Substitutions in an antibody Fv against a bacterial HigB family toxin

An arginine in a helix near the N-terminus sits in the middle of this site, with a helical surface on one side and a set of strands on the other. The target is a HigB family toxin from a bacterial type II toxin-antitoxin system.

Target sequence: MRIISNRALVEFAQTHPQAQSVLQGWRQVIEKNSFANWAQLKKTFNSVDKVADLAVFDVGGNKYRIIAYIRFEKQILYIKAVLTHSEYDKGAWKS

Starting Fv: VH: EVKLVESGGGLVKPGGSLKLSCAASGFSVEKLDMSWIRQTPEKRLEWVATITGALTKTYYPDSVKGRFTISKDNARNTLYLQMSSLRSGDTALYYCTREDDYYGGPDVWGQGTTVTVSS VL: DVLMTQTPLSLPVSLGDQASISCRSSQSLVDVFGDQGLEWYLQKPGQSPKLLIYKGSDRASGVPDRFSGSGSGTDFTLKISRVEAEDLGVYYCFQGVQKPFTFGSGTKLEIK

Computed backbone of the complex, before any changes:
Amino acid sequence: MRIISNRALVEFAQTHPQAQSVLQGWRQVIEKNSFANWAQLKKTFNSVDKVADLAVFDVGGNKYRIIAYIRFEKQILYIKAVLTHSEYDKGAWKS
Amino acid sequence: EVKLVESGGGLVKPGGSLKLSCAASGFSVEKLDMSWIRQTPEKRLEWVATITGALTKTYYPDSVKGRFTISKDNARNTLYLQMSSLRSGDTALYYCTREDDYYGGPDVWGQGTTVTVSS
Amino acid sequence: DVLMTQTPLSLPVSLGDQASISCRSSQSLVDVFGDQGLEWYLQKPGQSPKLLIYKGSDRASGVPDRFSGSGSGTDFTLKISRVEAEDLGVYYCFQGVQKPFTFGSGTKLEIK
């Protein structure tokens, strides 16, 4: 599955060095696999939540969230936000 | 078909203002990083502004910061560049670009719109 | 700012020759994930630039295999194994690792 854009991950990792290995691991799993639908995605990412039309990934043992739009038919994942847990709880990503 | 069409270029005096538009089709400007890149008369390419798909952040080089504003209208699927305090050094062909998904470099370019700053 | 230095500025060739273009950056273009943040673009006469190479060495979709990118860190090379008439134009390197994003000055590939 193709990620748009890896720049969002790179920029978050630059300001949060402790997130580097976790974000790279998540990126590699997404990029090296195909996910035909939500059920297949959830088999690999057991804690992923669906919030309206968004996928919310819990990465790094609840430390970080990746918010994404997923076009399963195109195998494209659009990153909406990469957040710390506290930034996620504030809810600004919903707008 | 993915397409970008720029408009709004023209002749303007130093200190003047101009607003460029870029109509996008075949994809949503909301979800992708979009940029303005200009080509000088000397054929040099210069990055001018980026608006991200993620969190809708804006970025500028120091040469245009405070004078140029990138924005988008998701409902019209259109990117804008508001330019003010224009200088002769801003004379260029202005390209609207969609960023490459890997490093955010431009993978889709419009045909450009010409801005000429001359007294 | 990351300075991108291209050499040569003009490269006259005969059709069928190998061409080699250098790009050097003032700072490493390796990102936090270990990927090379160097891209190559071709601008043909009267056209907009077109992506050829990303990640320093990966060909974009539809780019012929006679184009190859190599190098790492600060030193990068674009090679064309057999120059064709459609390859003529100006080649630019680009870095998108650090803001401001910067281009090289360009290398004009032209017929002798």
């Amino acid at each position: 599955m193709r990620i748009i854009s890896n720049r969002a991950l790179v920029e978050f990792a630059q300001t949060h060095p402790q997130a580097q290995s976790v974000l790279q691991g998540w990126r590699q799993v997404i990029e090296k696999n195909s996910f035909a639908n939500w059920a297949q995605l959830k088999k690999t990412f057991n804690s992923v939540d669906k919030v309206a039309d968004l996928a919310v990934f819990d990465v790094g043992g609840n430390k970080y969230r990746i918010i994404a739009y997923i076009r399963f038919e195109k195998q494209i994942l659009y990153i909406k936000a990469v957040l710390t847990h506290s930034e996620y709880d504030k809810g600004a990503w919903k707008s | 078909e993915v397409k970008l069409v720029e408009s709004g270029g023209g002749l303007v005096k130093p200190g003047g203002s101009l607003k460029l538009s870029c109509a996008a089709s075949g994809f949503s400007v909301e979800k992708l990083d979009m940029s303005w890149i200009r080509q000088t008369p000397e054929k040099r390419l210069e990055w001018v502004a980026t608006i991200t798909g993620a969190l809708t952040k804006t970025y500028y080089p120091d040469s245009v910061k405070g004078r140029f504003t990138i924005s988008k209208d998701n409902a019209r699927n259109t990117l804008y560049l508001q330019m003010s305090s224009l200088r002769s050094g801003d004379t260029a062909l202005y390209y609207c670009t969609r960023e490459d998904d890997y490093y955010g470099g431009p993978d889709v370019w419009g045909q450009g719109t010409t801005v000429t700053v001359s007294s | 700012d990351v300075l991108m230095t291209q050499t040569p500025l003009s490269l006259p060739v005969s059709l069928g020759d190998q061409a080699s273009i250098s790009c050097r950056s003032s700072q490493s273009l390796v990102d936090v994930f270990g990927d090379q943040g160097l891209e190559w673009y071709l601008q043909k006469p009267g056209q907009s630039p077109k992506l050829l190479i990303y990640k320093g060495s990966d060909r974009a979709s539809g780019v012929p295999d006679r184009f190859s990118g190599s190098g790492s860190g600060t030193d990068f090379t674009l090679k064309i194994s057999r120059v064709e008439a459609e390859d003529l134009g100006v080649y630019y390197c680009f870095q998108g690792v650090q803001k401001p994003f910067t281009f090289g000055s360009g290398t004009k590939l032209e017929i002798k």

All structures and outcomes here come from computation, and no affinity is measured. Numbering is sequential along each chain. Binder residues carry VH or VL, and unprefixed residues belong to the target. Each step is compared with the parent, the best design so far.

At the start, the central arginine, Arg7, forms a salt bridge with VH Glu99 and lies against VL Phe101. CDR-H1 and CDR-H2 cover the strands, while CDR-L1 faces the helices.

Step 1 is VH Asp33Asn in CDR-H1, and predicted binding is unchanged. The aspartate only grazes Ser5 and Arg7, and the asparagine grazes Arg7, so the charge seems to do little in this parent. The substitution is not kept.

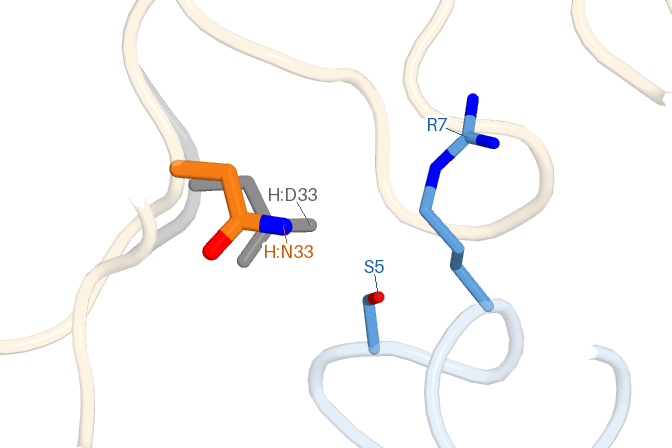
VH Asp33Asn near Ser5 and Arg7, with the old side chain gray, the new one orange and target residues blue. The close-ups each come from a single predicted structure, whose polar contacts are dashed; the description keeps to bonds found in a majority of the models.

Step 2 combines VH Asp101Ser with VL Phe33Tyr, and predicted affinity falls. In the parent, VH Asp101 pairs with Arg2. VL Phe33 nestles among Leu9, Val10, Ala13, Gln20, Leu23, Gln24 and Arg27, with a backbone hydrogen bond to Gln24. The variant cannot be placed reliably, and neither substitution can be singled out.

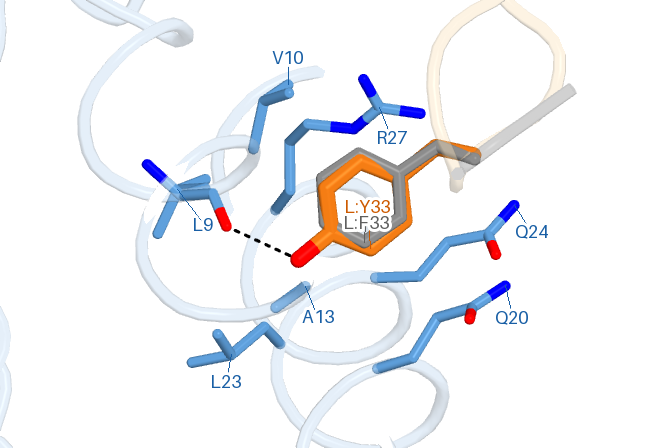
VL Phe33Tyr with Leu9, Val10, Leu23 and neighboring target residues.

With VH Asp33Asn and VL Val97Ala together in step 3, predicted affinity holds level. VH Asn33 has no persistent contact, and either residue at VL 97 only brushes Gln14. Both positions look peripheral here, and the parent stays.

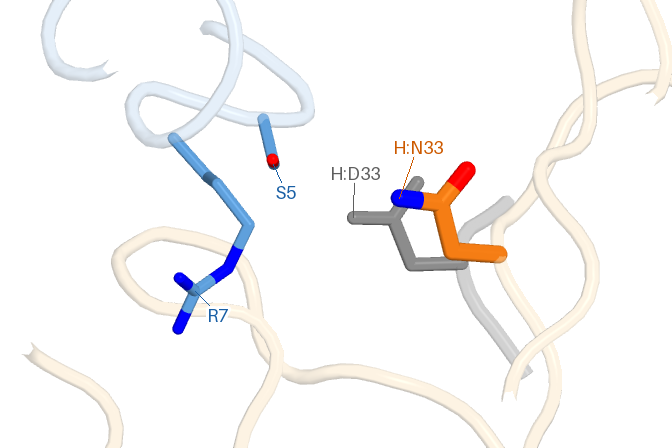
VH Asp33Asn beside Ser5 and Arg7.

Step 4, VH Tyr103Trp with VL Phe33Val, is expected to reduce affinity greatly. VH Tyr103 hydrogen bonds to Arg7 through its backbone in the parent, but the variant has no dependable binding geometry. Valine may underfill the space of the phenyl ring, though the bulkier tryptophan could also contribute.

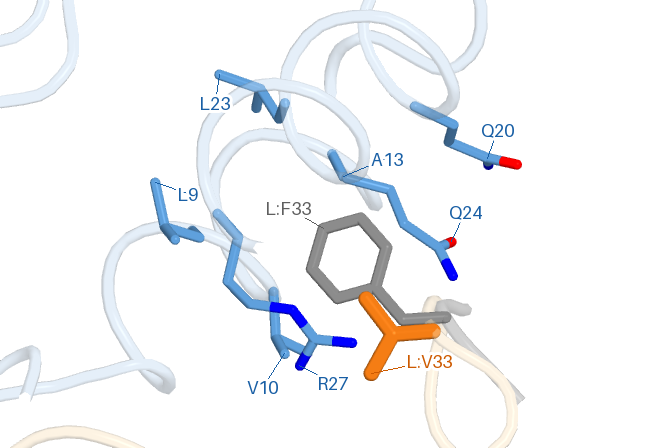
VL Phe33Val near Leu9, Val10 and Leu23, with the variant laid onto the earlier design's pose.

In step 5, VH Leu32Arg and VL Phe33Asp make predicted affinity fall sharply. VH Leu32 rests against Ile4 and Tyr78, so both substitutions put charge on largely nonpolar surfaces. Either could explain why the model finds no convincing complex.

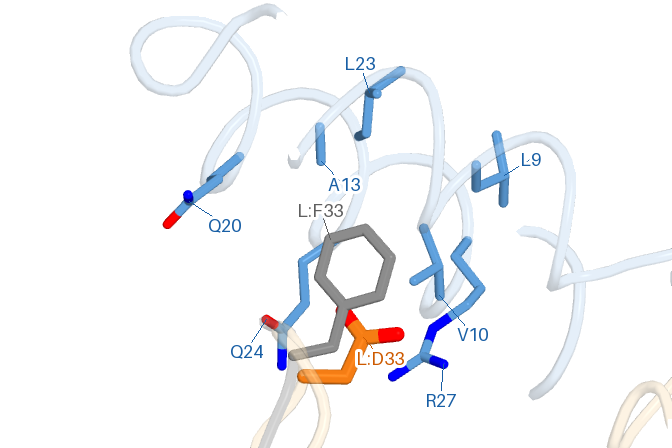
VL Phe33Asp near Leu9, Val10 and Leu23, with the variant superposed on the earlier design's pose.

Step 6 pairs VH Gly104Glu with VL Phe101Asp and is predicted to destabilize the complex severely. The glycine skims Arg7 and the phenylalanine lies against it, while the variant's placement is uncertain. Acids near an arginine are evidently not enough, perhaps because one crowds it or the other removes its aromatic support.

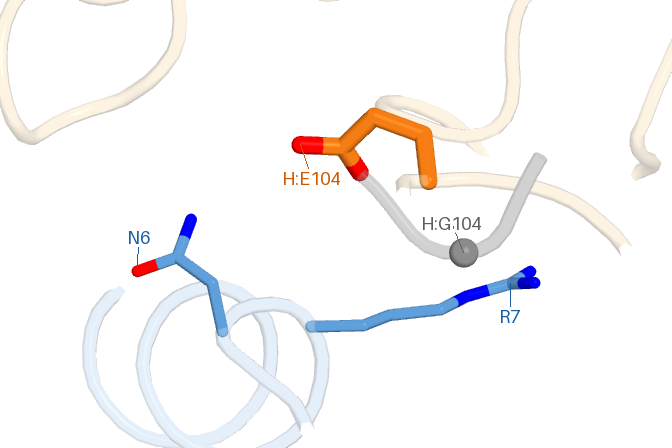
VH Gly104Glu next to Asn6 and Arg7.

Step 7 makes VH Ala54Gln in CDR-H2, and predicted binding is reduced. Alanine sits against Ile79 and Lys80. Glutamine shifts to Lys80 and Ala81 and hydrogen bonds to the Val82 backbone. The new bond apparently does not make up for the close fit of a small side chain.

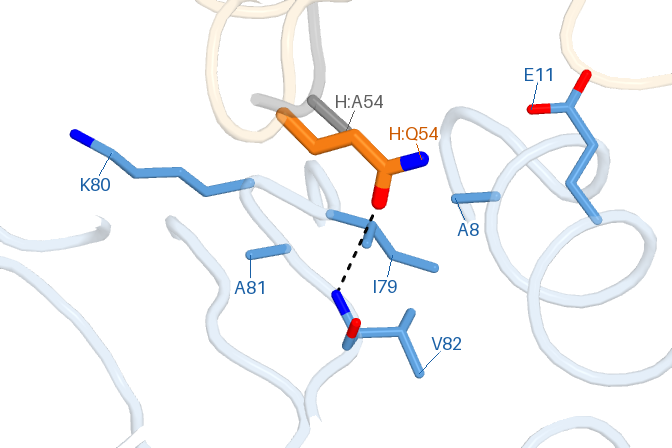
VH Ala54Gln with Ile79, Lys80, Ala81 and Val82.

For VL Phe33Leu alone, in step 8, predicted affinity decreases steeply. No trustworthy pose remains to compare with the ring's broad contacts across the helices. Since leucine is also hydrophobic, the size and flat shape of phenylalanine probably matter.

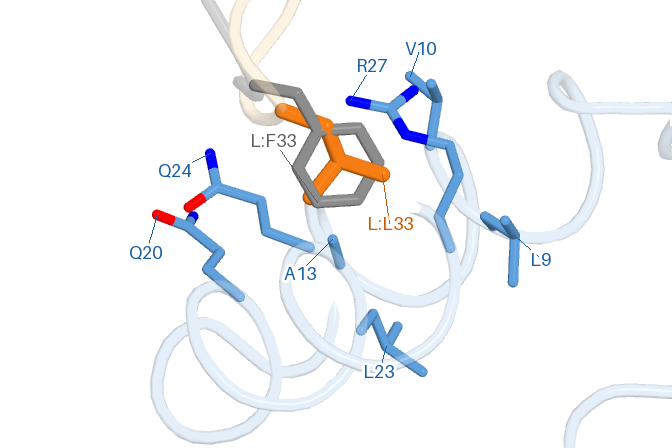
VL Phe33Leu among Leu9, Val10, Ala13, Leu23 and Gln24.

Step 9 introduces VH Tyr102Arg in CDR-H3, and predicted affinity rises. The tyrosine's contact with Asn6 and hydrogen bond to Arg27 disappear, and the arginine lies near the like charge of Arg2, so local contacts do not explain the gain. Elsewhere, VH Tyr59 gains a hydrogen bond to Glu11 and the VH Asp101 backbone gains one to Asn6, while VH Tyr103 loses its bond to Arg7. The benefit may come from this resettling. The variant becomes the parent.

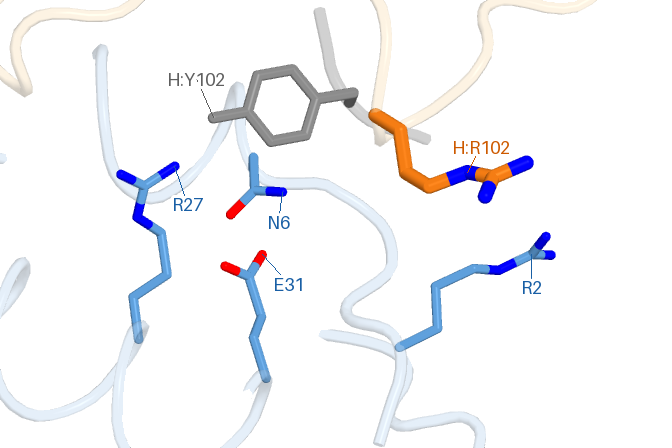
VH Tyr102Arg with Arg2, Asn6, Arg27 and Glu31.

Step 10, VH Glu99Asp, is expected to enhance affinity. Both acids form a salt bridge with Arg7, but with the shorter one VH Asp33 also lies against that arginine. VH Ala54 regains contact with Lys80 and VH Tyr59 settles against Glu11, although backbone bonds to Asn6 and Arg7 are lost. The shorter side chain may seat Arg7 closer to VH. It is carried forward.

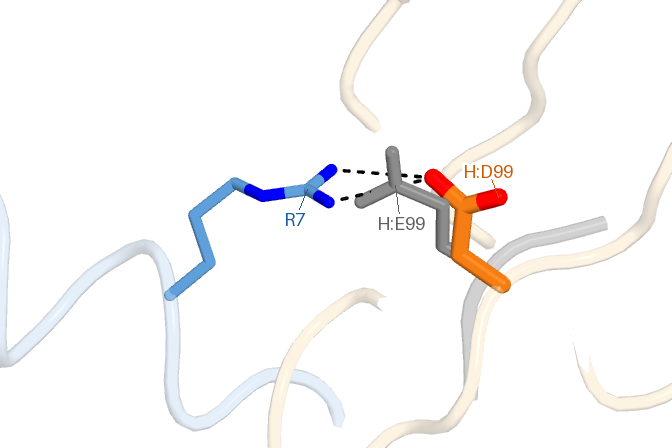
VH Glu99Asp facing Arg7.

With VH Asp33Ser in step 11, predicted binding is greatly reduced. In this parent the aspartate has a hydrogen bond to Ser5 and a salt bridge with Arg7, and serine keeps neither. VH Leu55 also loses its backbone bond to Lys80. Asparagine was tolerated when this position hardly reached the target, which suggests that the acid matters once it engages Arg7.

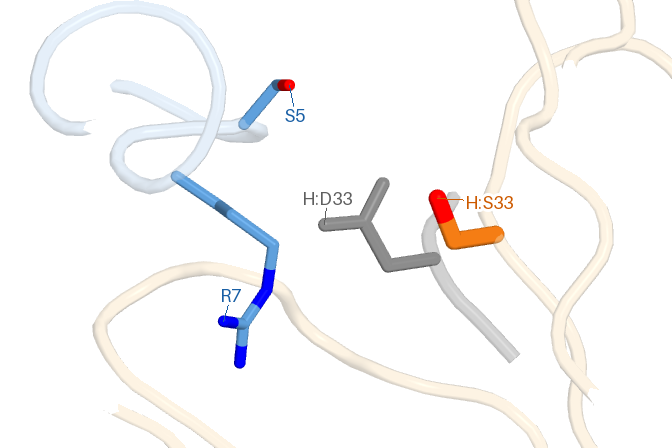
VH Asp33Ser with Ser5 and Arg7.

Step 12 brings in VH Lys31Phe and VH Leu32Tyr, and predicted affinity increases. VH Phe31 meets Tyr69 and Tyr78, as the lysine did. VH Tyr32 touches Ile4 and Tyr78, where the leucine by now reached only Ile4, and VH Glu30 gains a salt bridge with Lys80. Fuller coverage of this nonpolar patch is a plausible cause, but the credit belongs to the pair. Both enter the parent.

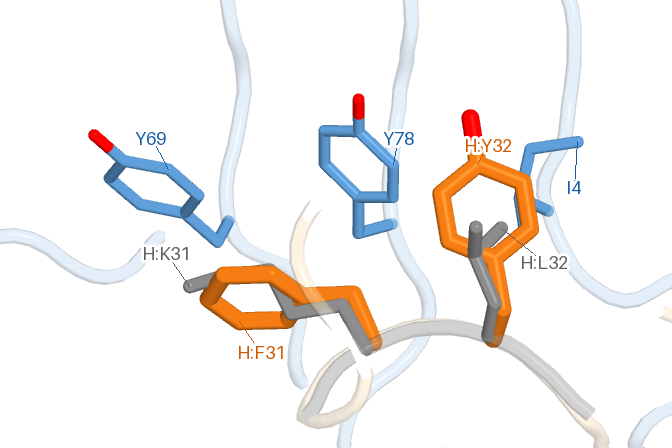
VH Lys31Phe and VH Leu32Tyr against Ile4, Tyr69 and Tyr78.

Step 13 combines VH Gly53Gln with VH Asp100Ser and is predicted to destabilize the complex. Where glycine hardly met the strand, glutamine hydrogen bonds to the backbones of Ile4 and Ile79. Serine gives up the salt bridge that VH Asp100 makes with Arg2, and contacts with Tyr78 and Lys80 slip. Lost charge, added bulk or both may outweigh the new bonds.

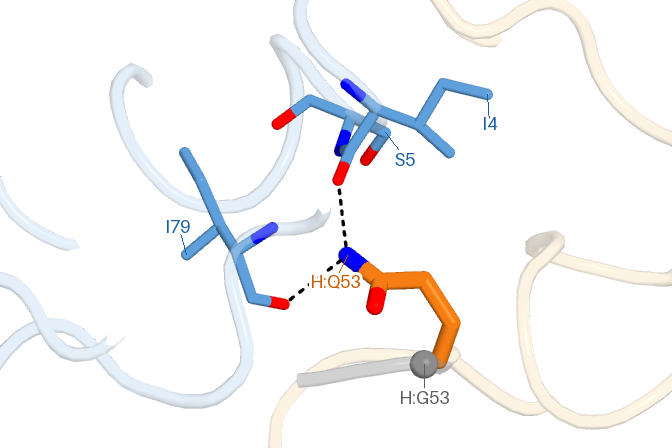
VH Gly53Gln with Ile4, Ser5 and Ile79.

Step 14 tests VL Phe33Tyr by itself, and predicted affinity falls. Tyrosine keeps much of the ring's contact but loses Leu23, Arg27 and the backbone bond to Gln24. The hydroxyl probably prevents the ring from seating fully.

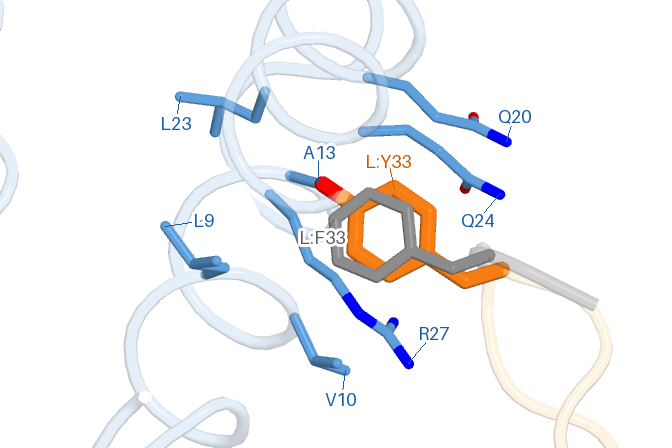
VL Phe33Tyr with Leu9, Val10, Leu23, Gln24 and Arg27.

In step 15, VH Leu55Val is expected to reduce affinity. Both residues touch Ala81 and make a backbone-to-backbone hydrogen bond with Lys80, so the contacts offer no clear reason for the decline.

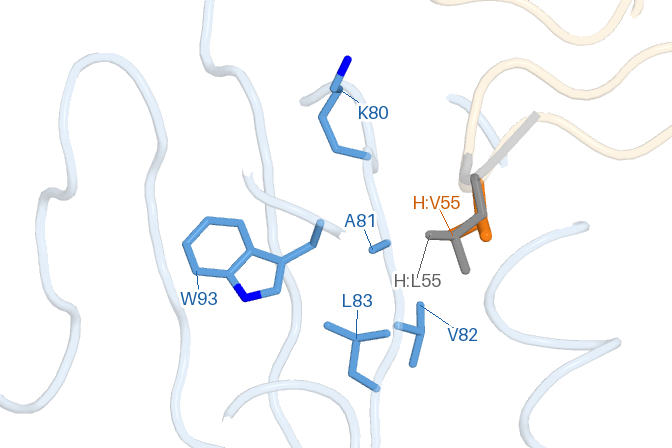
VH Leu55Val beside Lys80, Ala81, Val82, Leu83 and Trp93.

Step 16 is VH Ala54Leu, for which predicted affinity drops markedly. Leucine leaves Ile79 and reaches Tyr69 and Tyr78 while still touching Lys80. However, Lys80 loses both its backbone bond with VH Leu55 and its salt bridge with VH Glu30. As with glutamine, a larger side chain seems to disturb the loop's fit along the strand.

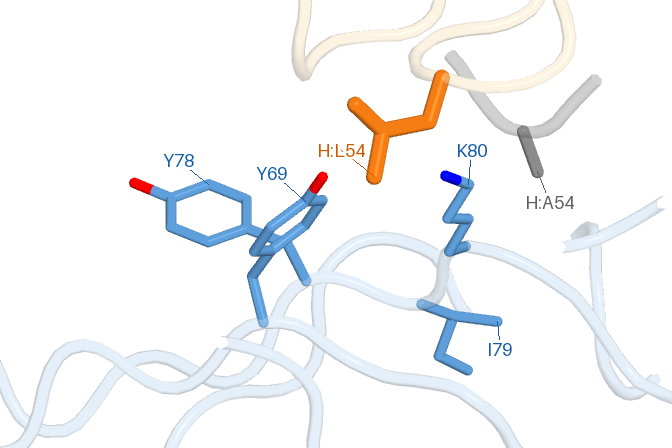
VH Ala54Leu with Tyr69, Tyr78, Ile79 and Lys80, with the old binder laid onto the new pose.

Step 17, VH Phe31Leu, leaves predicted binding essentially unchanged. Leucine covers Tyr69 and Tyr78 as phenylalanine does, so an aromatic ring appears unnecessary here. The parent retains phenylalanine.

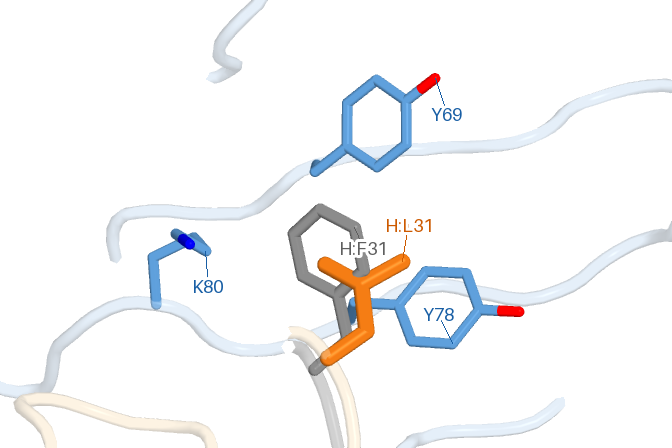
VH Phe31Leu near Tyr69, Tyr78 and Lys80.

Step 18 joins VH Asp33Val to VL Phe101Val, and predicted affinity decreases sharply. The substitutions remove both an acid paired with Arg7 and the ring beside it, and the model cannot position the variant with confidence. Their separate effects are unresolved.

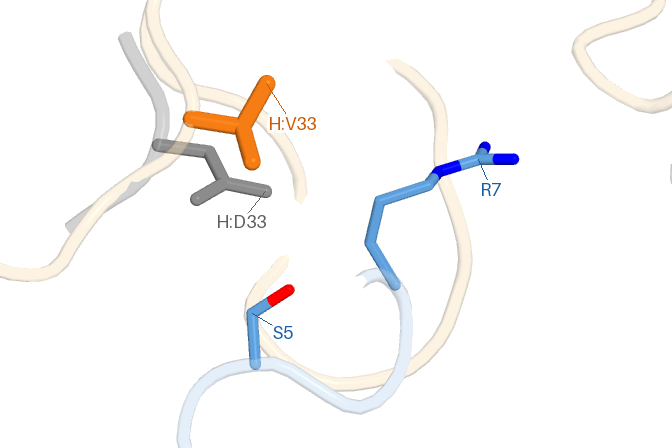
VH Asp33Val near Ser5 and Arg7.

The best design overall comes from step 12 and carries VH Lys31Phe, Leu32Tyr, Glu99Asp and Tyr102Arg, with VL unaltered. Its interface is modelled confidently, and its predicted binding is much improved over the start.

Final Fv: VH: EVKLVESGGGLVKPGGSLKLSCAASGFSVEFYDMSWIRQTPEKRLEWVATITGALTKTYYPDSVKGRFTISKDNARNTLYLQMSSLRSGDTALYYCTRDDDRYGGPDVWGQGTTVTVSS VL: DVLMTQTPLSLPVSLGDQASISCRSSQSLVDVFGDQGLEWYLQKPGQSPKLLIYKGSDRASGVPDRFSGSGSGTDFTLKISRVEAEDLGVYYCFQGVQKPFTFGSGTKLEIK

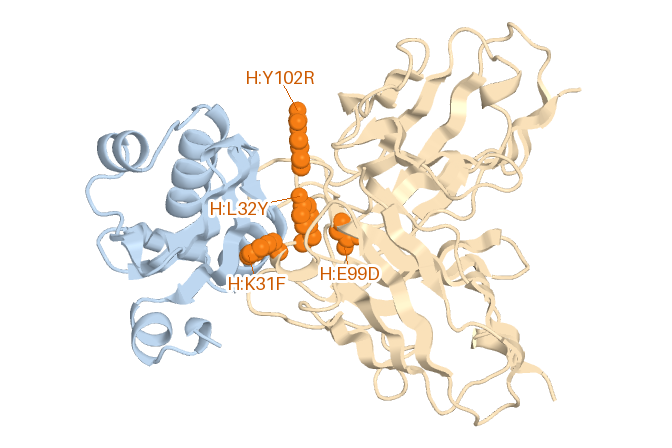
The final complex, with the target pale blue, the binder pale orange and the side chains that differ from the start as orange spheres.

The predictions favor a binder that holds Arg7 with short acids at VH 33 and VH 99, with VL Phe101 alongside. On the helices they favor phenylalanine at VL 33, where tyrosine fares worse and leucine much worse. On the strands they favor hydrophobic or aromatic residues at VH 31 and VH 32 over Ile4, Tyr69 and Tyr78, a small alanine at VH 54, and leucine at VH 55 with its backbone paired to Lys80. Arginine is preferred to tyrosine at VH 102, for reasons that remain unclear.

Around this core, the modelled interface matches charges: VH Glu30 with Lys80, VH Asp100 with Arg2, VL Asp35 with Arg27 and VL Lys99 with Glu11. The predictions argue against enlarging VH 54, replacing the ring at VL 33, removing an acid that engages Arg7, or adding hydrogen bonds at the expense of an existing close fit.